Q: The target is a bacterial dCMP deaminase: MTPPRVRPDWDEYFFNITLEVARRASCLRRQIGAIVVRDKRIIATGYNGAPPGVRSSMEIGSCLRDERGIASGTHHEICRGLHAEQNAILQAARFGTSAQGSTLYCTHQPCSICAKIIIGAGIVEVKYLYGYPDTLTQQYFAEAGIPCHHSSHPRGGSNQ

The starting minibinder is: MFKVEIKILKHEDIYHVLVFVYNDDNELNNQVFVFEFDDSYTVEEVKRKGDERAERLLDRFNR

Predicted structure:
Amino acid sequence: MTPPRVRPDWDEYFFNITLEVARRASCLRRQIGAIVVRDKRIIATGYNGAPPGVRSSMEIGSCLRDERGIASGTHHEICRGLHAEQNAILQAARFGTSAQGSTLYCTHQPCSICAKIIIGAGIVEVKYLYGYPDTLTQQYFAEAGIPCHHSSHPRGGSNQ
Amino acid sequence: MFKVEIKILKHEDIYHVLVFVYNDDNELNNQVFVFEFDDSYTVEEVKRKGDERAERLLDRFNR
Repeated sequence: MTPPRVRPDWDEYFFNITLEVARRASCLRRQIGAIVVRDKRIIATGYNGAPPGVRSSMEIGSCLRDERGIASGTHHEICRGLHAEQNAILQAARFGTSAQGSTLYCTHQPCSICAKIIIGAGIVEVKYLYGYPDTLTQQYFAEAGIPCHHSSHPRGGSNQ
Repeated sequence: MFKVEIKILKHEDIYHVLVFVYNDDNELNNQVFVFEFDDSYTVEEVKRKGDERAERLLDRFNR
């Protein structure tokens, strides 16, 4: 692998699109987005949200994690919504384009559950902007040989 | 009933056309699709093709 390219504009550009996708999320706690990219094409997108037919926290007016006093970043199975990374991979599955060999851009570092799904989908590289530390995520990506990069702030340089 | 919004972005030699498919009554099936066109297309052609793609998606989601 050659050294990182001197073209941060593509990563910045794709992160800006990832943030646009994230703004569609209805989660009361945070808006999280993900896109799957191969050869500069965006194969799939996702943002956090409940699966089809399951009411969102906005529709209910409360977050189950808040009702149970659950700290952010823990007990991910309690949330009604699928994670952005999950929804992006599911969009690829539903609409017919393989994620194999792709780069995943996420607003936030994937959790350990999503890391396993990302590996299983054949994604080969992950880039993210923000995140809470998650040792299992780091371990799973390292064991799978999948680089997971914390990127610098992309919109700060051109935030108009 | 699903609706669409379109946003067209360009970087270097590629247009990315973001098609936001959404339903105010059923946010759970909301999706964002992206289509690409190279710069051999004029902006007017990209807008027209984007509208065509959005119409096909809207038909699919409203079936």

All structures and effects on binding here are computed predictions, untested by experiment.

What does Glu12Trp, in a binder loop, do?

A: The mutant scores far below the starting sequence. Glu12 lies against the target's Trp10 and hydrogen-bonds to it. Tryptophan still touches Trp10 and reaches Pro8, but the hydrogen bond goes, as does binder Leu28's contact with target Ala50. The bulky ring may be hard to accommodate, though the contacts alone don't explain so large a drop.

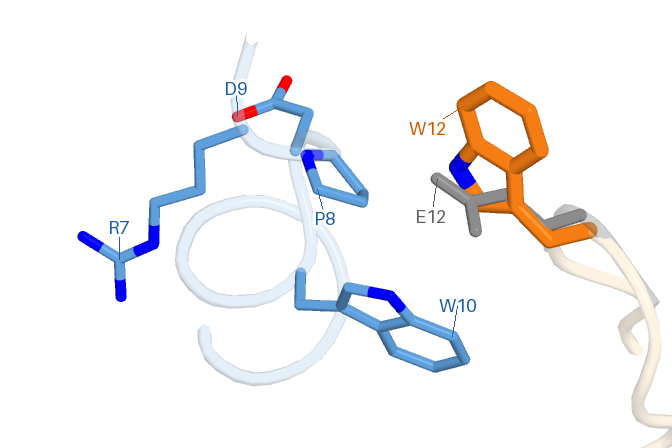
Glu12Trp beside target Pro8 and Trp10, with the old side chain gray, the new one orange and target residues blue. These views use one predicted model apiece and draw its polar contacts as dashes; some don't hold up in repeat predictions, and the text doesn't count them.

Q: What about Val32Ile, in the third strand?

A: It scores above the start and becomes the parent sequence. Both residues touch target Val21 and use their backbone to hydrogen-bond with Thr45 and Gln91. Isoleucine also reaches target Arg24 and Tyr47, so its extra carbon probably fills spare room. Elsewhere, binder Glu27 gains a hydrogen bond to target Ser26.

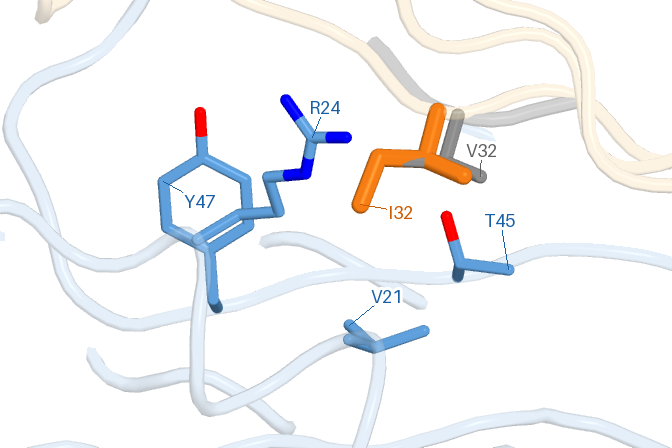
Val32Ile with target Val21, Arg24, Thr45 and Tyr47.

Q: And His16Gln, in the second strand?

A: That scores far below the parent sequence, with no reliable placement on the target. His16 nestles against target Tyr13, Phe14 and Ile42, hydrogen-bonding to Tyr13 and the backbone of Lys40. Glutamine is also polar, but presumably cannot replace a flat ring that provides both shape and hydrogen bonds.

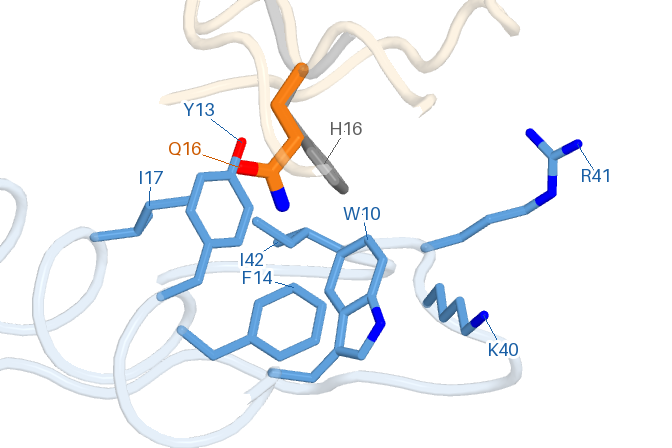
His16Gln laid onto the parent's pose, near target Tyr13, Phe14, Lys40 and Ile42.

Q: How does Lys7Met/Phe33Lys/Glu36Val, across the first and third strands, fare?

A: It scores far below the parent sequence. Met7 trades a salt bridge to target Glu20 for simple contact. Lys33 touches target Phe95 but, unlike phenylalanine, misses Gln91. Val36 stays against target Arg41 but cannot make glutamate's hydrogen bond to the Ile42 backbone, which now bonds with binder His16. Binder Glu27 and Gln31 lose hydrogen bonds too. No single change can be blamed from this mutant.

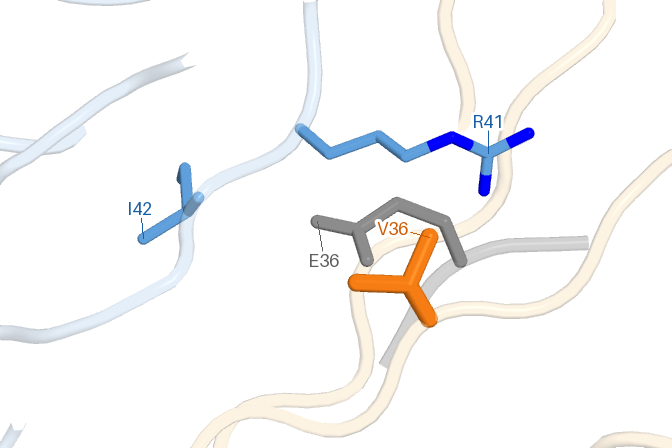
Glu36Val with target Arg41 and Ile42.

Q: What happens with Glu12Asp/Phe20His/Glu36Arg?

A: This mutant also scores far below the parent sequence. The shorter Asp12 leaves target Trp10 and only grazes Pro8. In the second strand, His20 keeps phenylalanine's contact with target Arg24 and adds hydrogen bonds to it and Tyr47. Arg36 loses the bond to the target's Ile42 backbone and puts a positive charge beside Arg41, while binder Ile14 and His16 let go of target Lys40. Repulsion plausibly contributes, but the changes are not separated.

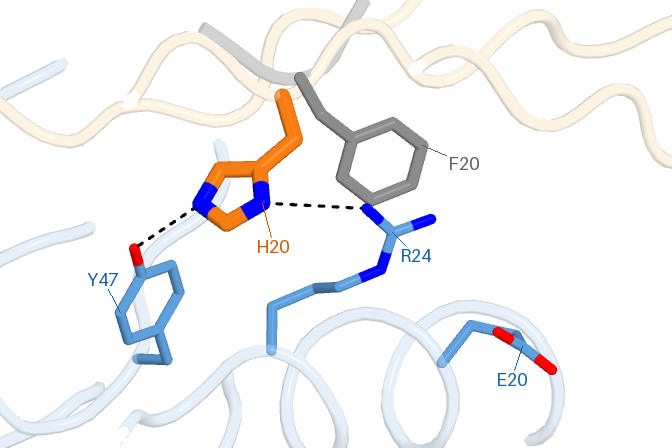
Phe20His with target Glu20, Arg24 and Tyr47.

Q: What does Ile32Asn do?

A: It scores far below the parent sequence, and its bound position is uncertain. Ile32 sits among target Val21, Arg24 and Tyr47. A polar amide is probably a poor substitute there, since burying it means giving up hydrogen bonds to water.

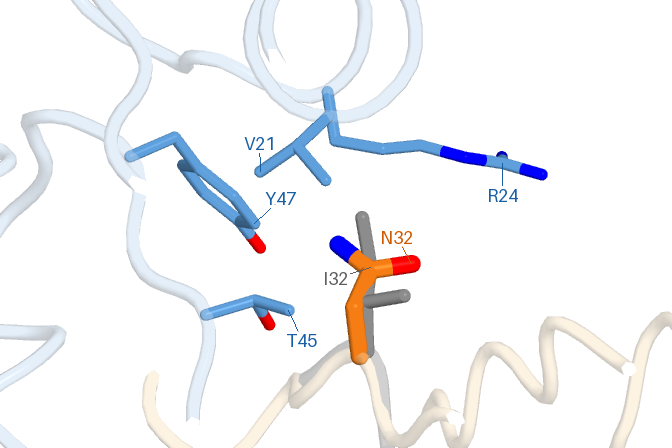
Ile32Asn with target Val21, Arg24, Thr45 and Tyr47.

Q: And His11Trp, in the first strand?

A: The mutant scores far below the parent sequence and yields no dependable complex. His11 fits against target Pro8, Trp10 and Tyr13, where there may be too little room for tryptophan's double ring.

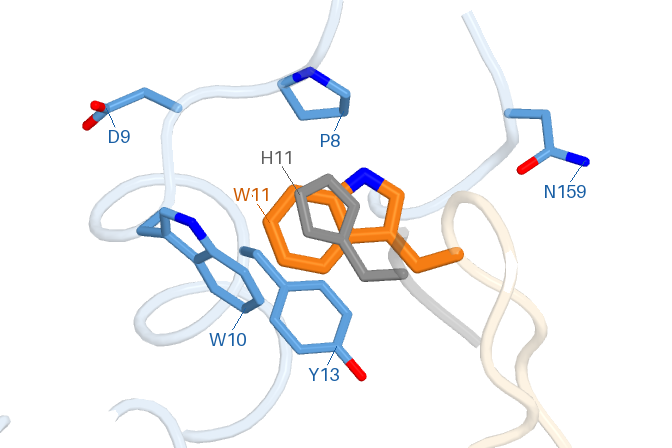
His11Trp with target Pro8, Trp10 and Tyr13.

Q: How about Asn29Thr, in the loop before the third strand?

A: It scores about level with the parent sequence and is not kept. Asparagine only brushes target Pro52, and threonine only brushes Tyr47. Binder Asn30 gains hydrogen bonds to the target backbone at Tyr47 and Gly49, but binder Gln31 loses its bond to target Gln91, and Ile32 loses target Arg24 and Tyr47. These shifts may cancel.

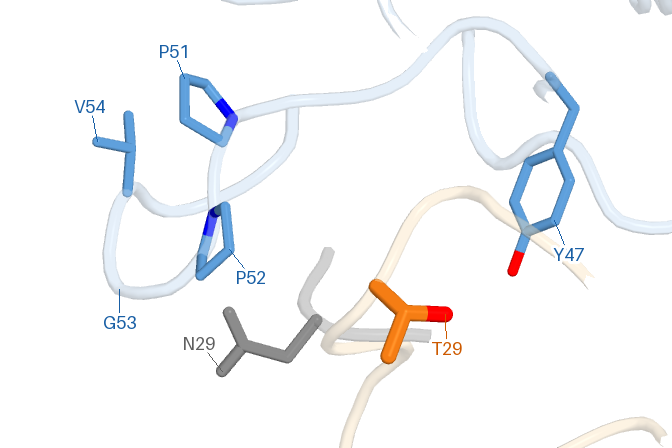
Asn29Thr with target Tyr47 and Pro52.

Q: What comes of Ile14Trp, in the second strand?

A: It scores far below the parent sequence, with no convincing bound arrangement. Ile14 rests against target Trp10 and Lys40, and a much larger side chain probably crowds that space.

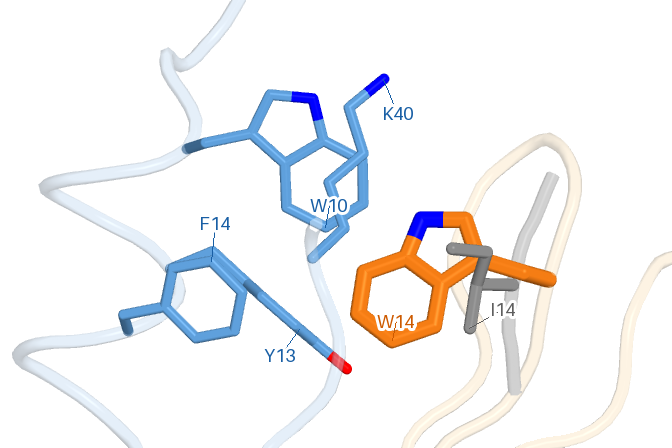
Ile14Trp laid onto the parent's pose, near target Trp10, Tyr13, Phe14 and Lys40.

Q: What about Lys7Met alone?

A: It scores about the same, so the parent sequence stays. Methionine lies against target Glu20 in place of lysine's salt bridge, which thus seems dispensable. The drop with Lys7Met/Phe33Lys/Glu36Val more likely comes from the other changes or the combination.

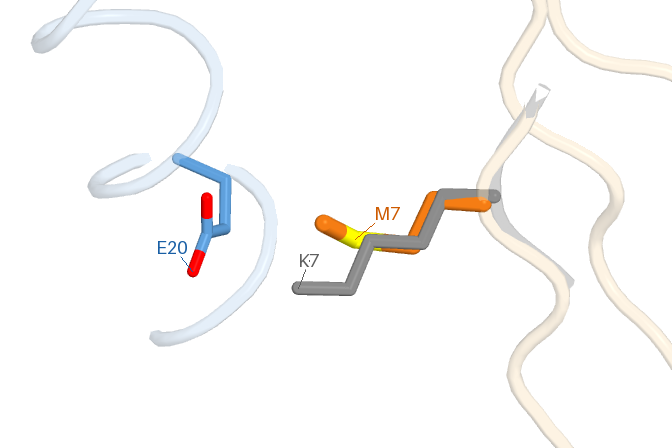
Lys7Met with target Glu20.

Q: And Glu12Tyr?

A: This one scores on a par with the parent sequence and is set aside. Tyrosine keeps the contact with target Trp10 and adds Arg7, with no evident benefit. The position can therefore accept an aromatic ring, despite the result with tryptophan.

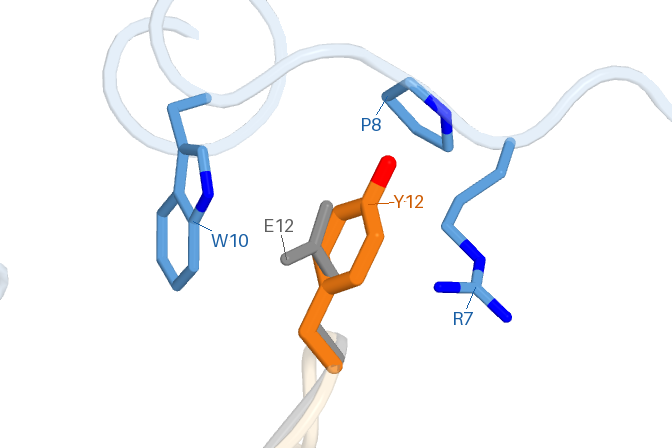
Glu12Tyr with target Arg7, Pro8 and Trp10.

Q: How does Leu18Arg, in the second strand, do?

A: It scores far below the parent sequence and cannot be placed with confidence. Leu18 only skims target Ile17 and Glu20, so lost contacts explain little. A long, charged side chain may simply not fit beside the nonpolar Ile17.

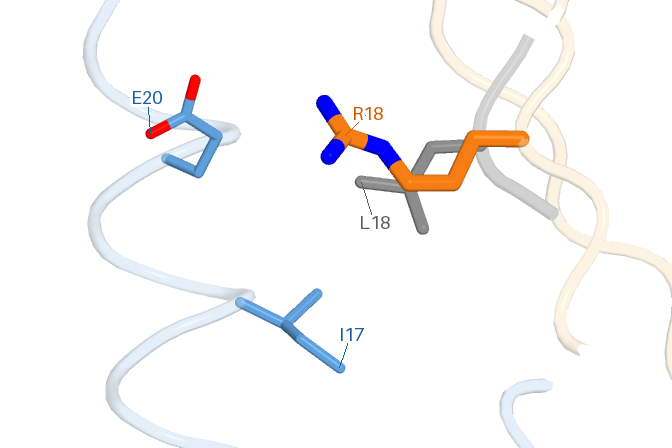
Leu18Arg with target Ile17 and Glu20.

Q: What about Leu18Lys/Val34Leu/Glu36Leu?

A: The mutant scores far below the parent sequence, again without a trustworthy complex. It puts a charge at binder position 18, enlarges the third-strand valine that meets target Ile42, and removes the side chain that bonds to Ile42's backbone. Any of these could contribute.

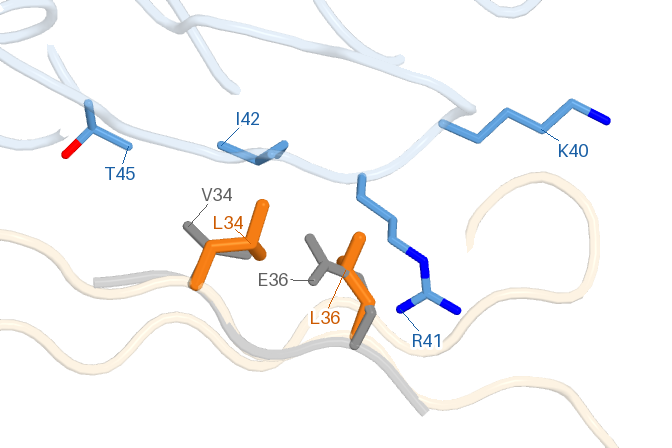
Val34Leu/Glu36Leu laid onto the parent's pose, near target Arg41, Ile42 and Thr45.

Q: What does Leu9His, in the first strand, do?

A: It scores above the parent sequence and is carried forward with Val32Ile. Histidine preserves leucine's contacts with target Tyr13 and Ile17 and adds a hydrogen bond to Glu20. A polar ring seems to suit this border between nonpolar and charged surface. Binder Leu18 and Leu28 also settle against target Ile17 and Gly53, respectively, while Glu27 loses its bond to target Ser26.

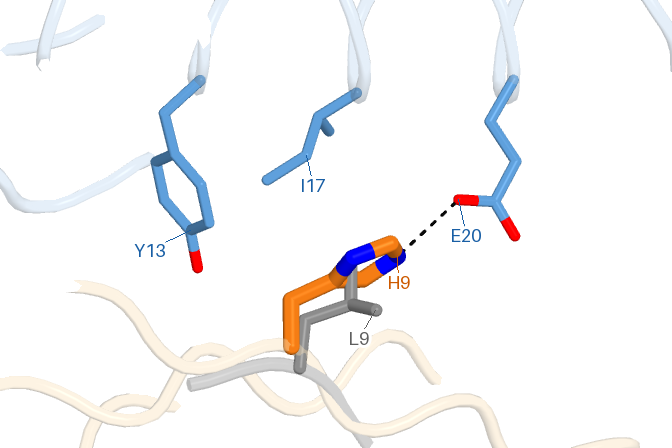
Leu9His with target Tyr13, Ile17 and Glu20.

Q: And Leu28Glu/Asn29Arg/Glu36Asn?

A: This mutant scores above the parent sequence and replaces it. In the binder loop, Glu28 keeps leucine's contacts with target Pro52 and Gly53 and swaps Val54 for Pro51, though it nears the like-charged Glu59. Arg29 makes no lasting contact. Asn36 gives up a salt bridge to target Arg41 but still touches it and bonds to the Ile42 backbone. Binder Ile32 gains side-chain contact with target Thr45. These contacts don't clearly explain the gain or identify its source.

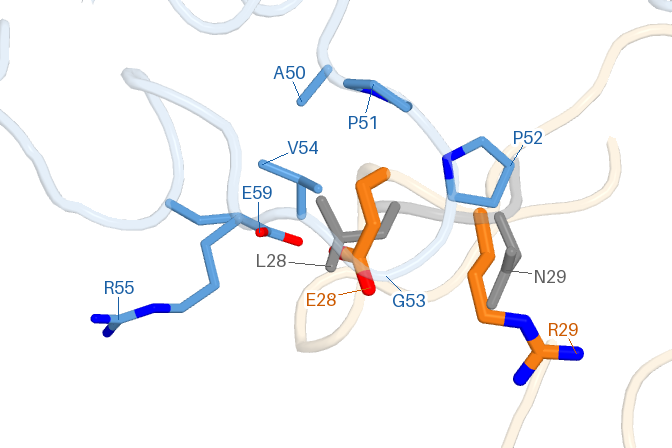
Leu28Glu/Asn29Arg with target Pro51, Pro52, Gly53 and Glu59.

Q: How does Glu28Ala compare?

A: It scores about even with the parent sequence, which keeps Glu28. Alanine only grazes the target loop from Ala50 to Val54, but removes the charge near Glu59, and binder Arg29 now meets target Pro52. Glutamate itself appears unnecessary here.

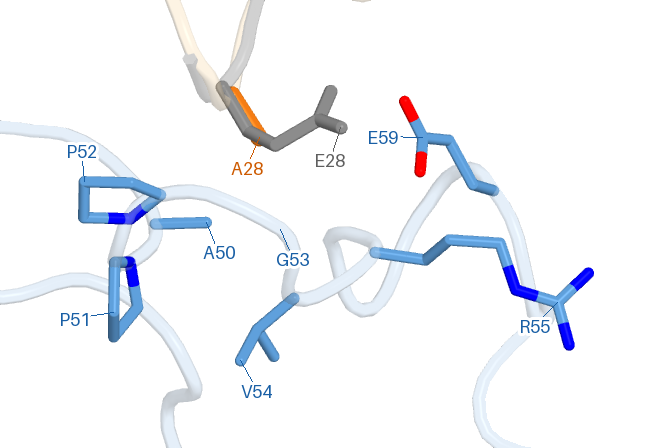
Glu28Ala with target Pro51, Pro52, Gly53 and Glu59.

Q: What about Phe33Ile?

A: It scores much like the parent sequence and is not adopted. Both side chains lean on target Gln91 and Phe95, suggesting that nonpolar bulk serves without an aromatic ring.

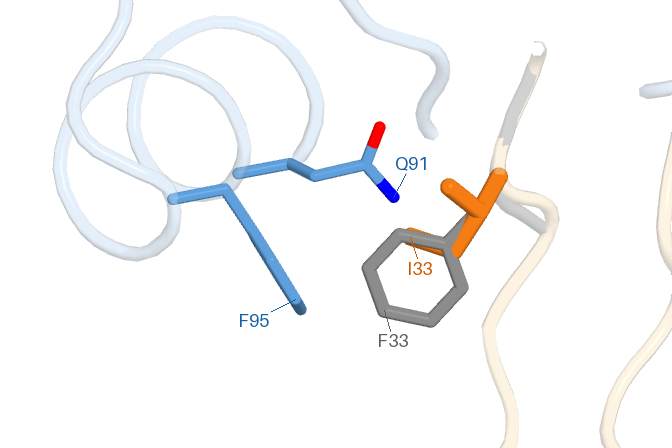
Phe33Ile with target Gln91 and Phe95.

Q: And Glu12Ala?

A: The mutant scores roughly level, leaving the parent sequence in place. Alanine still touches target Trp10, although binder Ile32 loses its side-chain contact with target Thr45. Position 12 seems not to need a charge.

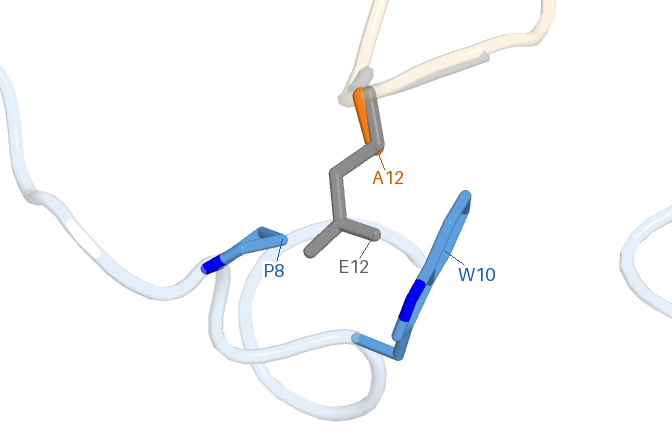
Glu12Ala with target Pro8 and Trp10.

Q: Which design is best overall?

A: The one carrying Leu9His/Leu28Glu/Asn29Arg/Val32Ile/Glu36Asn, which scores far above the start and has a confidently predicted interface.

Its sequence is: MFKVEIKIHKHEDIYHVLVFVYNDDNEERNQIFVFNFDDSYTVEEVKRKGDERAERLLDRFNR

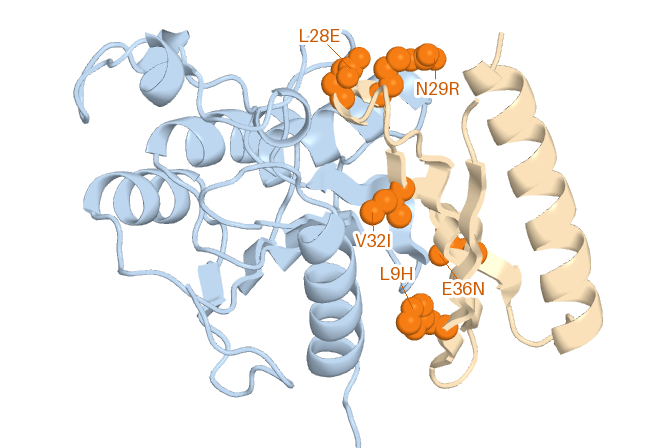
The final complex, with the target pale blue, the binder pale orange and side chains that differ from the start as orange spheres.

Q: What does this target want from a binder?

A: The predictions favor a sheet with closely fitted side chains. At binder position 32, they prefer isoleucine against target Val21, Arg24 and Tyr47, with backbone hydrogen bonds to Thr45 and Gln91. They favor histidine at 9, spanning target Tyr13, Ile17 and Glu20, and at 16, bonding to target Tyr13 and the Lys40 backbone. Binder His11, Ile14 and Leu18 complete that face.

Binder position 33 accepts phenylalanine or isoleucine against target Phe95. Position 36 seems to suit a polar group that can bond to the target's Ile42 backbone, though that evidence comes only from combined changes. Binder positions 7, 12, 28 and 29 allow more variety.

The predictions argue against tryptophan at binder positions 11, 12 and 14, glutamine at 16, asparagine at 32, and positive charge at 18 and possibly 36.